# Substitutions in a nanobody modelled against a putative Fis-like DNA-binding protein

The target was a putative Fis-like DNA-binding protein from Gammaproteobacteria.

Target sequence: MKKKRKISNLNNNSLSRAIKEETMSYINKMNGEGVDNLYSLFVNETEKTLISTVLGYHKGNVTKTASYLGINRGTLIKRIKEYDIS

Starting nanobody, numbered sequentially along the chain: QVQLQESGGGLVQAGGSLRLSCAASGRTDSIYLVAWFRQTPGKEREFVAAISWSSGTTLYADSVKGRLTISRGNAKNTVSLQMNVLKPDDTAVYYCAADVSLSSPGYEYWGQGTQVTVSS

Backbone model:
């Protein structure tokens, strides 16, 4: 095991590593250009996936999904519409 | 396999507009990200804009923001690049590229390009 892991790993859980890897993948896709809106690109994809996954777990039950996520039901309905989640 | 075909290029006067289109066929359900690149002779390809296939979120290179707009096209499985207030510096071959995996470096699928020429 390389010593780099100790220095870089204050947030070395599997989620943090996945986020880091995918963030770098997005950056590499921009081919070194200065770009806007990387925040929204990443966050919107993450939020859509999170909501879709938990909604699927609750078999489409919006009320249970909102409670499980800890967000207002109205907010959840708005996001489902915005992301066109079935 | 994904196939990409660009169209809409041509000759236009400075200040004019063009709309480029990229039609995707094949395994289009596997597409994750679609981008436009451009290239002038003797230079490397330059990122222009991208759109998430999943969320529709767009992002732009700083050099083109405000003048170019990427969107999903009216036709199924198409992406458009609306180009306004064109400048001679926008002269290039424009390529559409598709990514089917964020973990891969670069883009797996490319179109053959469409020439945009902006005369002063």

All structures and binding outcomes described here were computed, and none was measured.

## CDR2 and the neighboring loops

Step 1 introduced S55T and L59V in the binder's CDR2, and the modelled interaction became much stronger. S55 had only grazed target N44, E45 and K48, whereas threonine, with its extra methyl group, rested against these and Y83. V59 kept leucine's contacts with the target's hydrophobic M30, V35 and L41, and with N37, but no longer reached D36 or L38. Binder S52 lost its hydrogen bond to target E45. Both substitutions were carried forward.

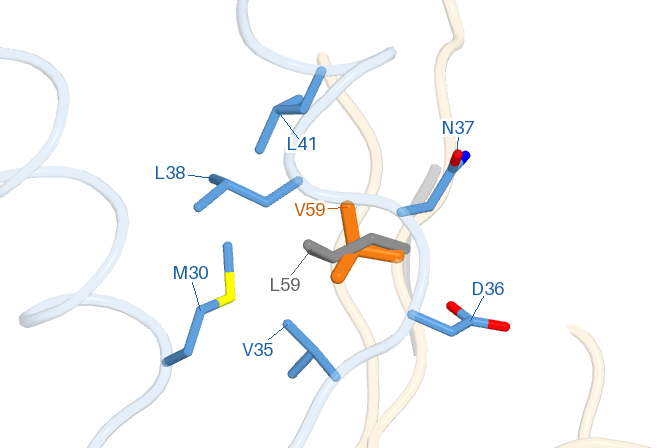
L59V beside target M30, V35 and L41, with the old side chain in gray, the new one in orange and target residues in blue. Here and below, any dashes link polar atoms that lie close in one sampled model; some don't hold up in repeat predictions, and the text doesn't count them.

Step 2 combined T55K with S103D in CDR3 and gave a much poorer predicted binder than the best design so far. K55 formed a salt bridge with target E82 but gave up E45 and K48, while D103 lost serine's faint contact with target S25. Binder Y32 also separated from target Y26. The new charge pair apparently did not make up for these losses.

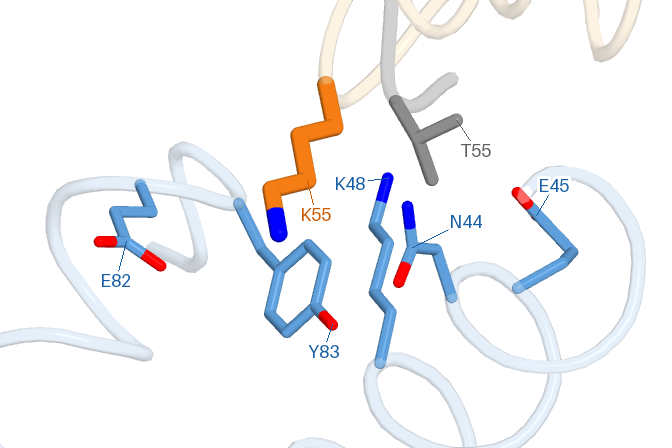
T55K near target E45, K48 and E82.

In step 3, the calculation disfavored Y32T in CDR1 together with T55S. Y32 had hydrogen-bonded to target Y26 and lain against it and E45, but the shorter threonine made no lasting contact. S55 retained only target N44. Although binder S52 regained its bond to E45, both edited positions covered less of the target.

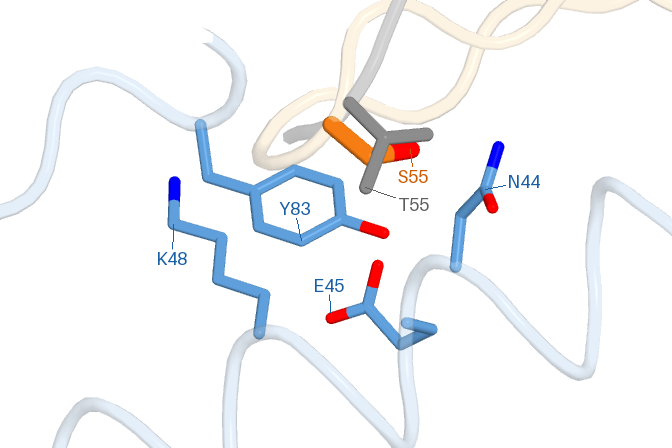
T55S beside target N44, E45, K48 and Y83.

Step 4, T55G with V59L, left the modelled interaction much weaker. Lacking a side chain, G55 merely brushed target Y83. L59 reached target D36 and L38 again, losing N37 but keeping the hydrophobic patch, so the emptied position 55 seemed the likelier cause.

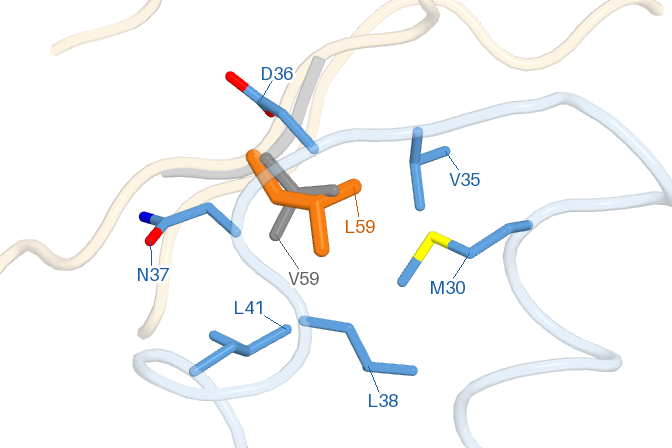
V59L among target M30, V35, L38 and L41.

Step 5 paired V59L with P105R in CDR3. Predicted binding was essentially unchanged, and neither substitution was kept. L59 made the same contacts as in step 4, and R105 only skimmed target N28, where proline had lightly touched S25, N28 and K29. Leucine thus appeared acceptable at 59, which suggested that T55 supplied much of the gain in step 1.

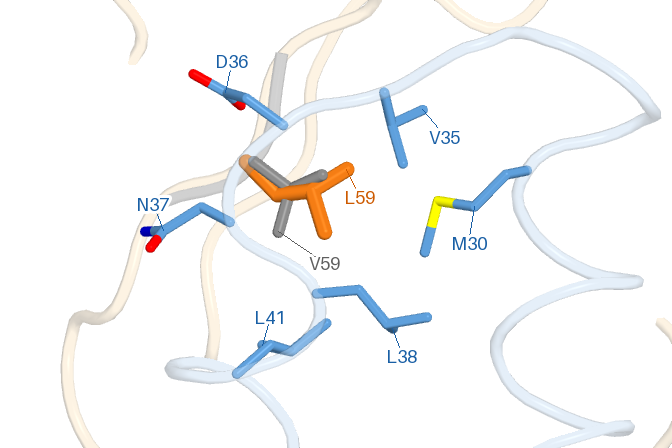
V59L with target M30, V35, D36 and L41.

## Contacts around target Y26, K29 and L41

The CDR3 substitutions S103D and S104R in step 6 made no appreciable difference to the modelled interaction and were not retained. D103 remained at the fringe of target S25, and R104 preserved the backbone hydrogen bond to target K29. Such a bond needs no particular side chain, which may explain the tolerance. The result also pointed to T55K as the main liability in step 2.

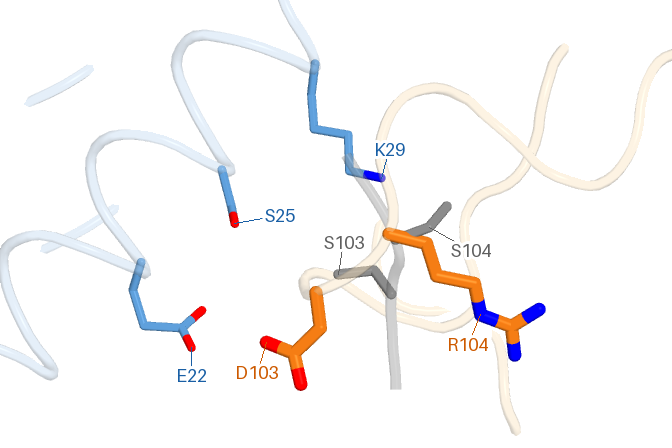
S104R and S103D near target E22, S25 and K29.

Step 7, with Y32F and V59K, was strongly disfavored by the calculation. No reliable pose emerged, so the new contacts could not be assessed. Phenylalanine lacks the hydroxyl suited to bonding with target Y26, and lysine would bring a charge to the patch of M30, V35 and L41, a plausible cost.

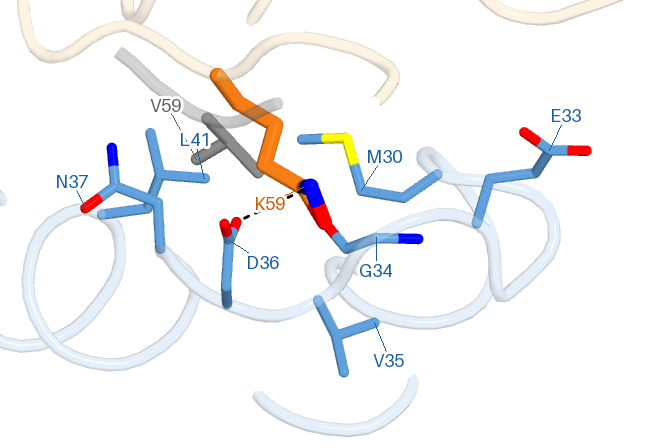
V59K with target M30, V35 and L41.

A much poorer predicted binder also came from step 8, which combined S52V in CDR2 with S104D. V52 settled against target L41, which serine had only grazed, but had no hydroxyl to offer nearby E45. D104 kept the backbone bond to target K29, and binder T55 lost contact with target N44. These modest shifts did not account for the size of the decline.

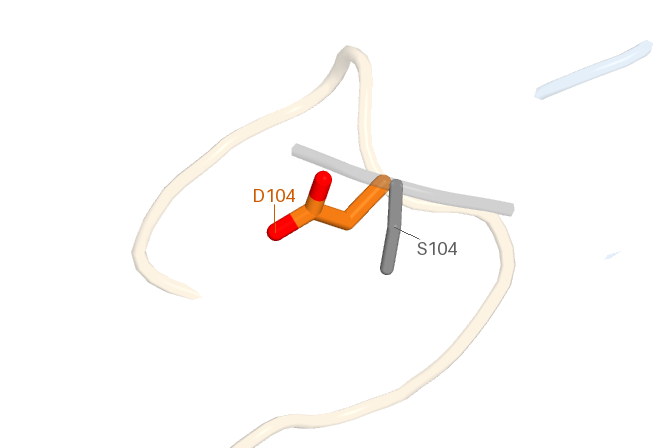
S104D, with no target residue close enough to be drawn.

With Y32D and S52D in step 9, the modelled interaction weakened. D32 lost tyrosine's contacts with target Y26 and E45. D52 touched target L41 but placed a negative charge beside E45, and binder S54 lost its hydrogen bond to that glutamate. Repulsion between the two carboxylates probably contributed.

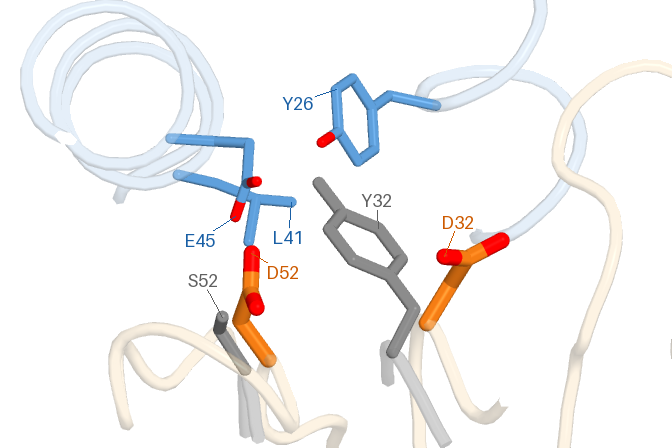
S52D and Y32D near target Y26, L41 and E45.

Step 10 made L33V in CDR1 and S52T, a pair the calculation heavily disfavored. L33 had lain against target K29, and S52 had sat close to L41 and E45. The variant could not be placed with confidence, leaving it unclear why such conservative changes fared so poorly.

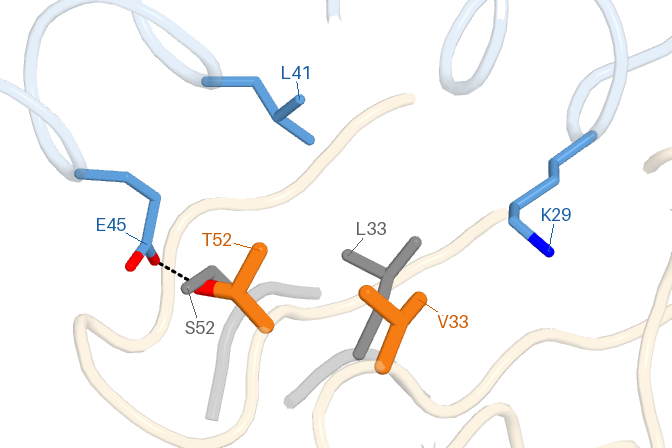
S52T and L33V with target K29, L41 and E45.

Step 11 joined T55W to D99E in CDR3 and produced a far poorer predicted binder, again without a dependable pose. Tryptophan may have been too bulky for threonine's place among target N44, E45 and K48. Glutamate kept the charge of D99, but its extra length could have disturbed the salt bridge with target K29.

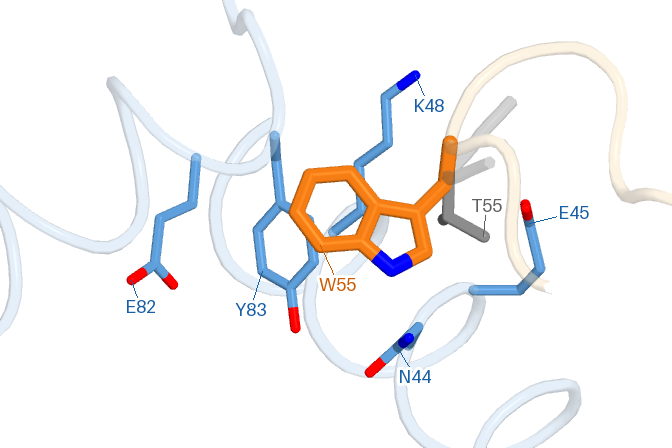
T55W with target N44, E45, K48 and Y83.

The calculation was indifferent to step 12, Y32L with T58V in CDR2, and the best design so far stood. V58 kept the backbone hydrogen bond to target N37. L32 made no lasting contact, while binder S52 bonded to target E45 and binder S101 gained a backbone bond to K29. Y32 therefore appeared dispensable, which shifted suspicion to its partner substitutions in steps 3, 7 and 9.

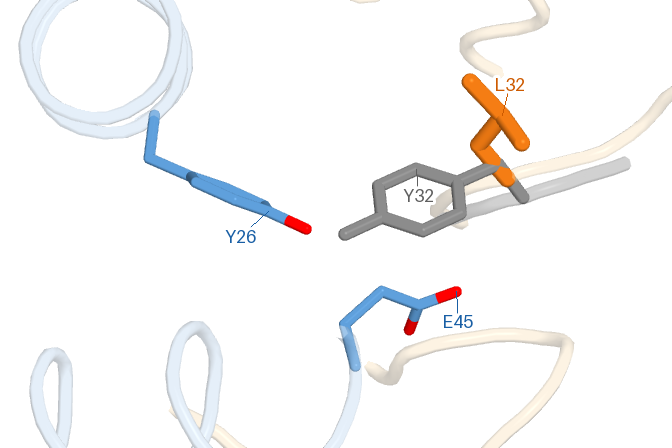
Y32L near target Y26 and E45.

## CDR2 and CDR3 along the target's helices

In step 13, T55S and the CDR3 substitution Y107P made the modelled interaction far weaker. The model found no trustworthy pose. Y107 had flanked target K29 and hydrogen-bonded to its backbone, which proline could hardly reproduce, and serine at 55 had already made fewer contacts in step 3.

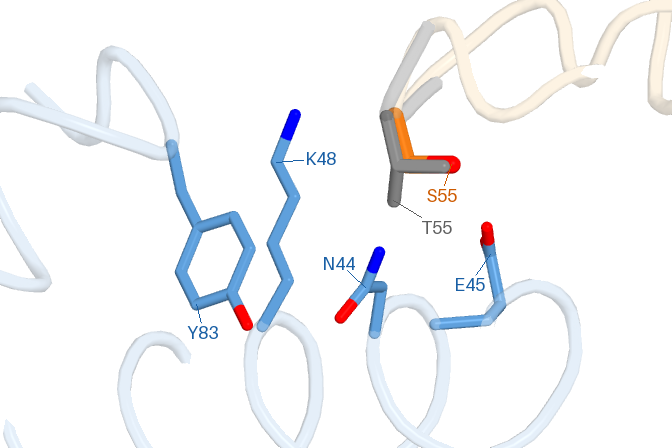
T55S near target N44, E45 and K48.

Step 14, S54P in CDR2 with P105R, yielded a poorer predicted binder. P54 touched target E45 and K48 and kept the backbone bond to K48, but lost serine's side-chain hydrogen bonds to both. Binder T55 also lost contact with E45, and R105 had no stable partner. Since P105R had been tolerated in step 5, the change at 54 was the more probable cause.

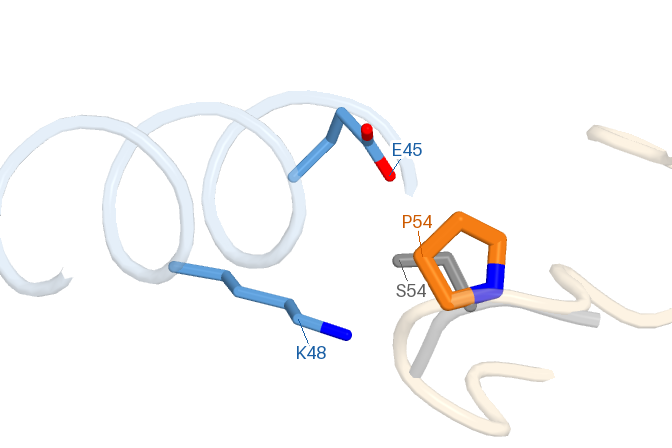
S54P beside target E45 and K48.

For step 15, S52Y and S54G, predicted binding was much weaker. With no credible pose, any explanation remained tentative. Tyrosine may have crowded the space beside target L41 and E45, while glycine removed the hydroxyl that had bonded to E45 and K48.

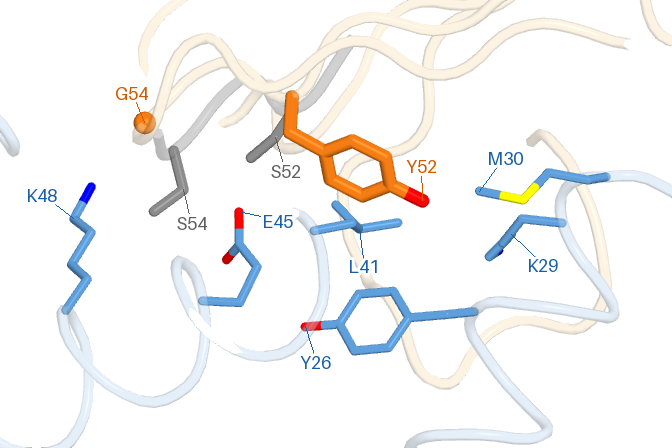
S52Y and S54G with target L41, E45 and K48.

Step 16 combined Y32S with L102R in CDR3, and the calculation favored it. L102 had no lasting target contact in the best design so far. Arginine, long and positively charged, formed a salt bridge with target E22, a hydrogen bond to Y26 and a backbone bond to S25. S32 gave up tyrosine's contacts, and binder S52 bonded to target E45 again. R102 probably drove the gain by taking over at Y26 and adding a charge pair, although it was never tried alone. Both substitutions were kept.

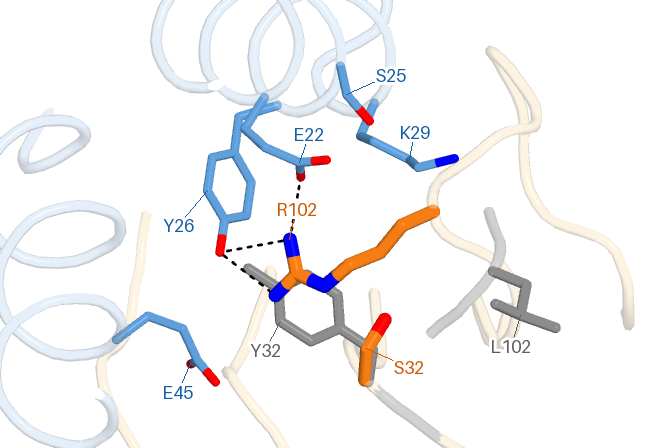
L102R and Y32S with target E22, S25 and Y26, the old binder laid onto the new pose.

## The final interface

The best design overall carried Y32S, S55T, L59V and L102R. It was a far better predicted binder than the starting nanobody, with a moderately confident modelled interface.

Final sequence: QVQLQESGGGLVQAGGSLRLSCAASGRTDSISLVAWFRQTPGKEREFVAAISWSTGTTVYADSVKGRLTISRGNAKNTVSLQMNVLKPDDTAVYYCAADVSRSSPGYEYWGQGTQVTVSS

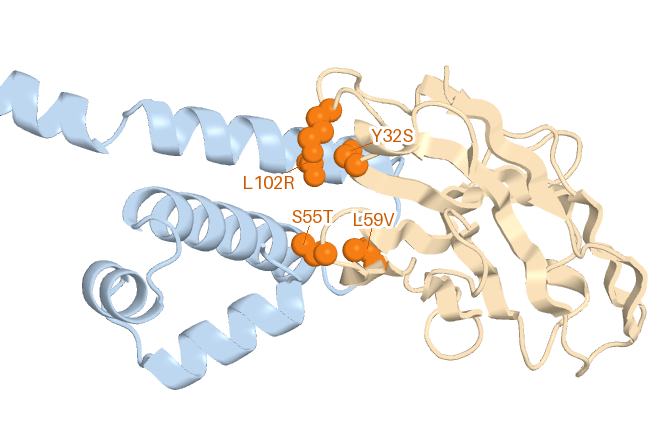
The final complex, with the target pale blue, the binder pale orange and side chains that differ from the start as orange spheres.

Because substitutions came in pairs, preferences at single positions were inferred. Against target N44, E45 and K48, the predictions favored small hydroxyl-bearing side chains in CDR2: serine at 52 and 54 and threonine at 55, supported by T57. The hydrophobic patch of target M30, V35 and L41 suited valine or leucine at binder position 59, alongside framework F47. Binder T58, Y60, D62 and K65 held the target's G34–N37 loop through backbone bonds and a K65 salt bridge to D36.

Around target K29, the predictions favored keeping binder L33, D99 and Y107, with arginine at 102 to reach target E22 and Y26. Binder positions 32, 58, 103 and 105 appeared more permissive, and 104 accepted arginine. The changes to avoid, on these predictions, were an acid or a larger residue at 52, loss of the hydroxyl at 54, anything smaller or much larger than threonine at 55, lysine at 59 and proline at 107.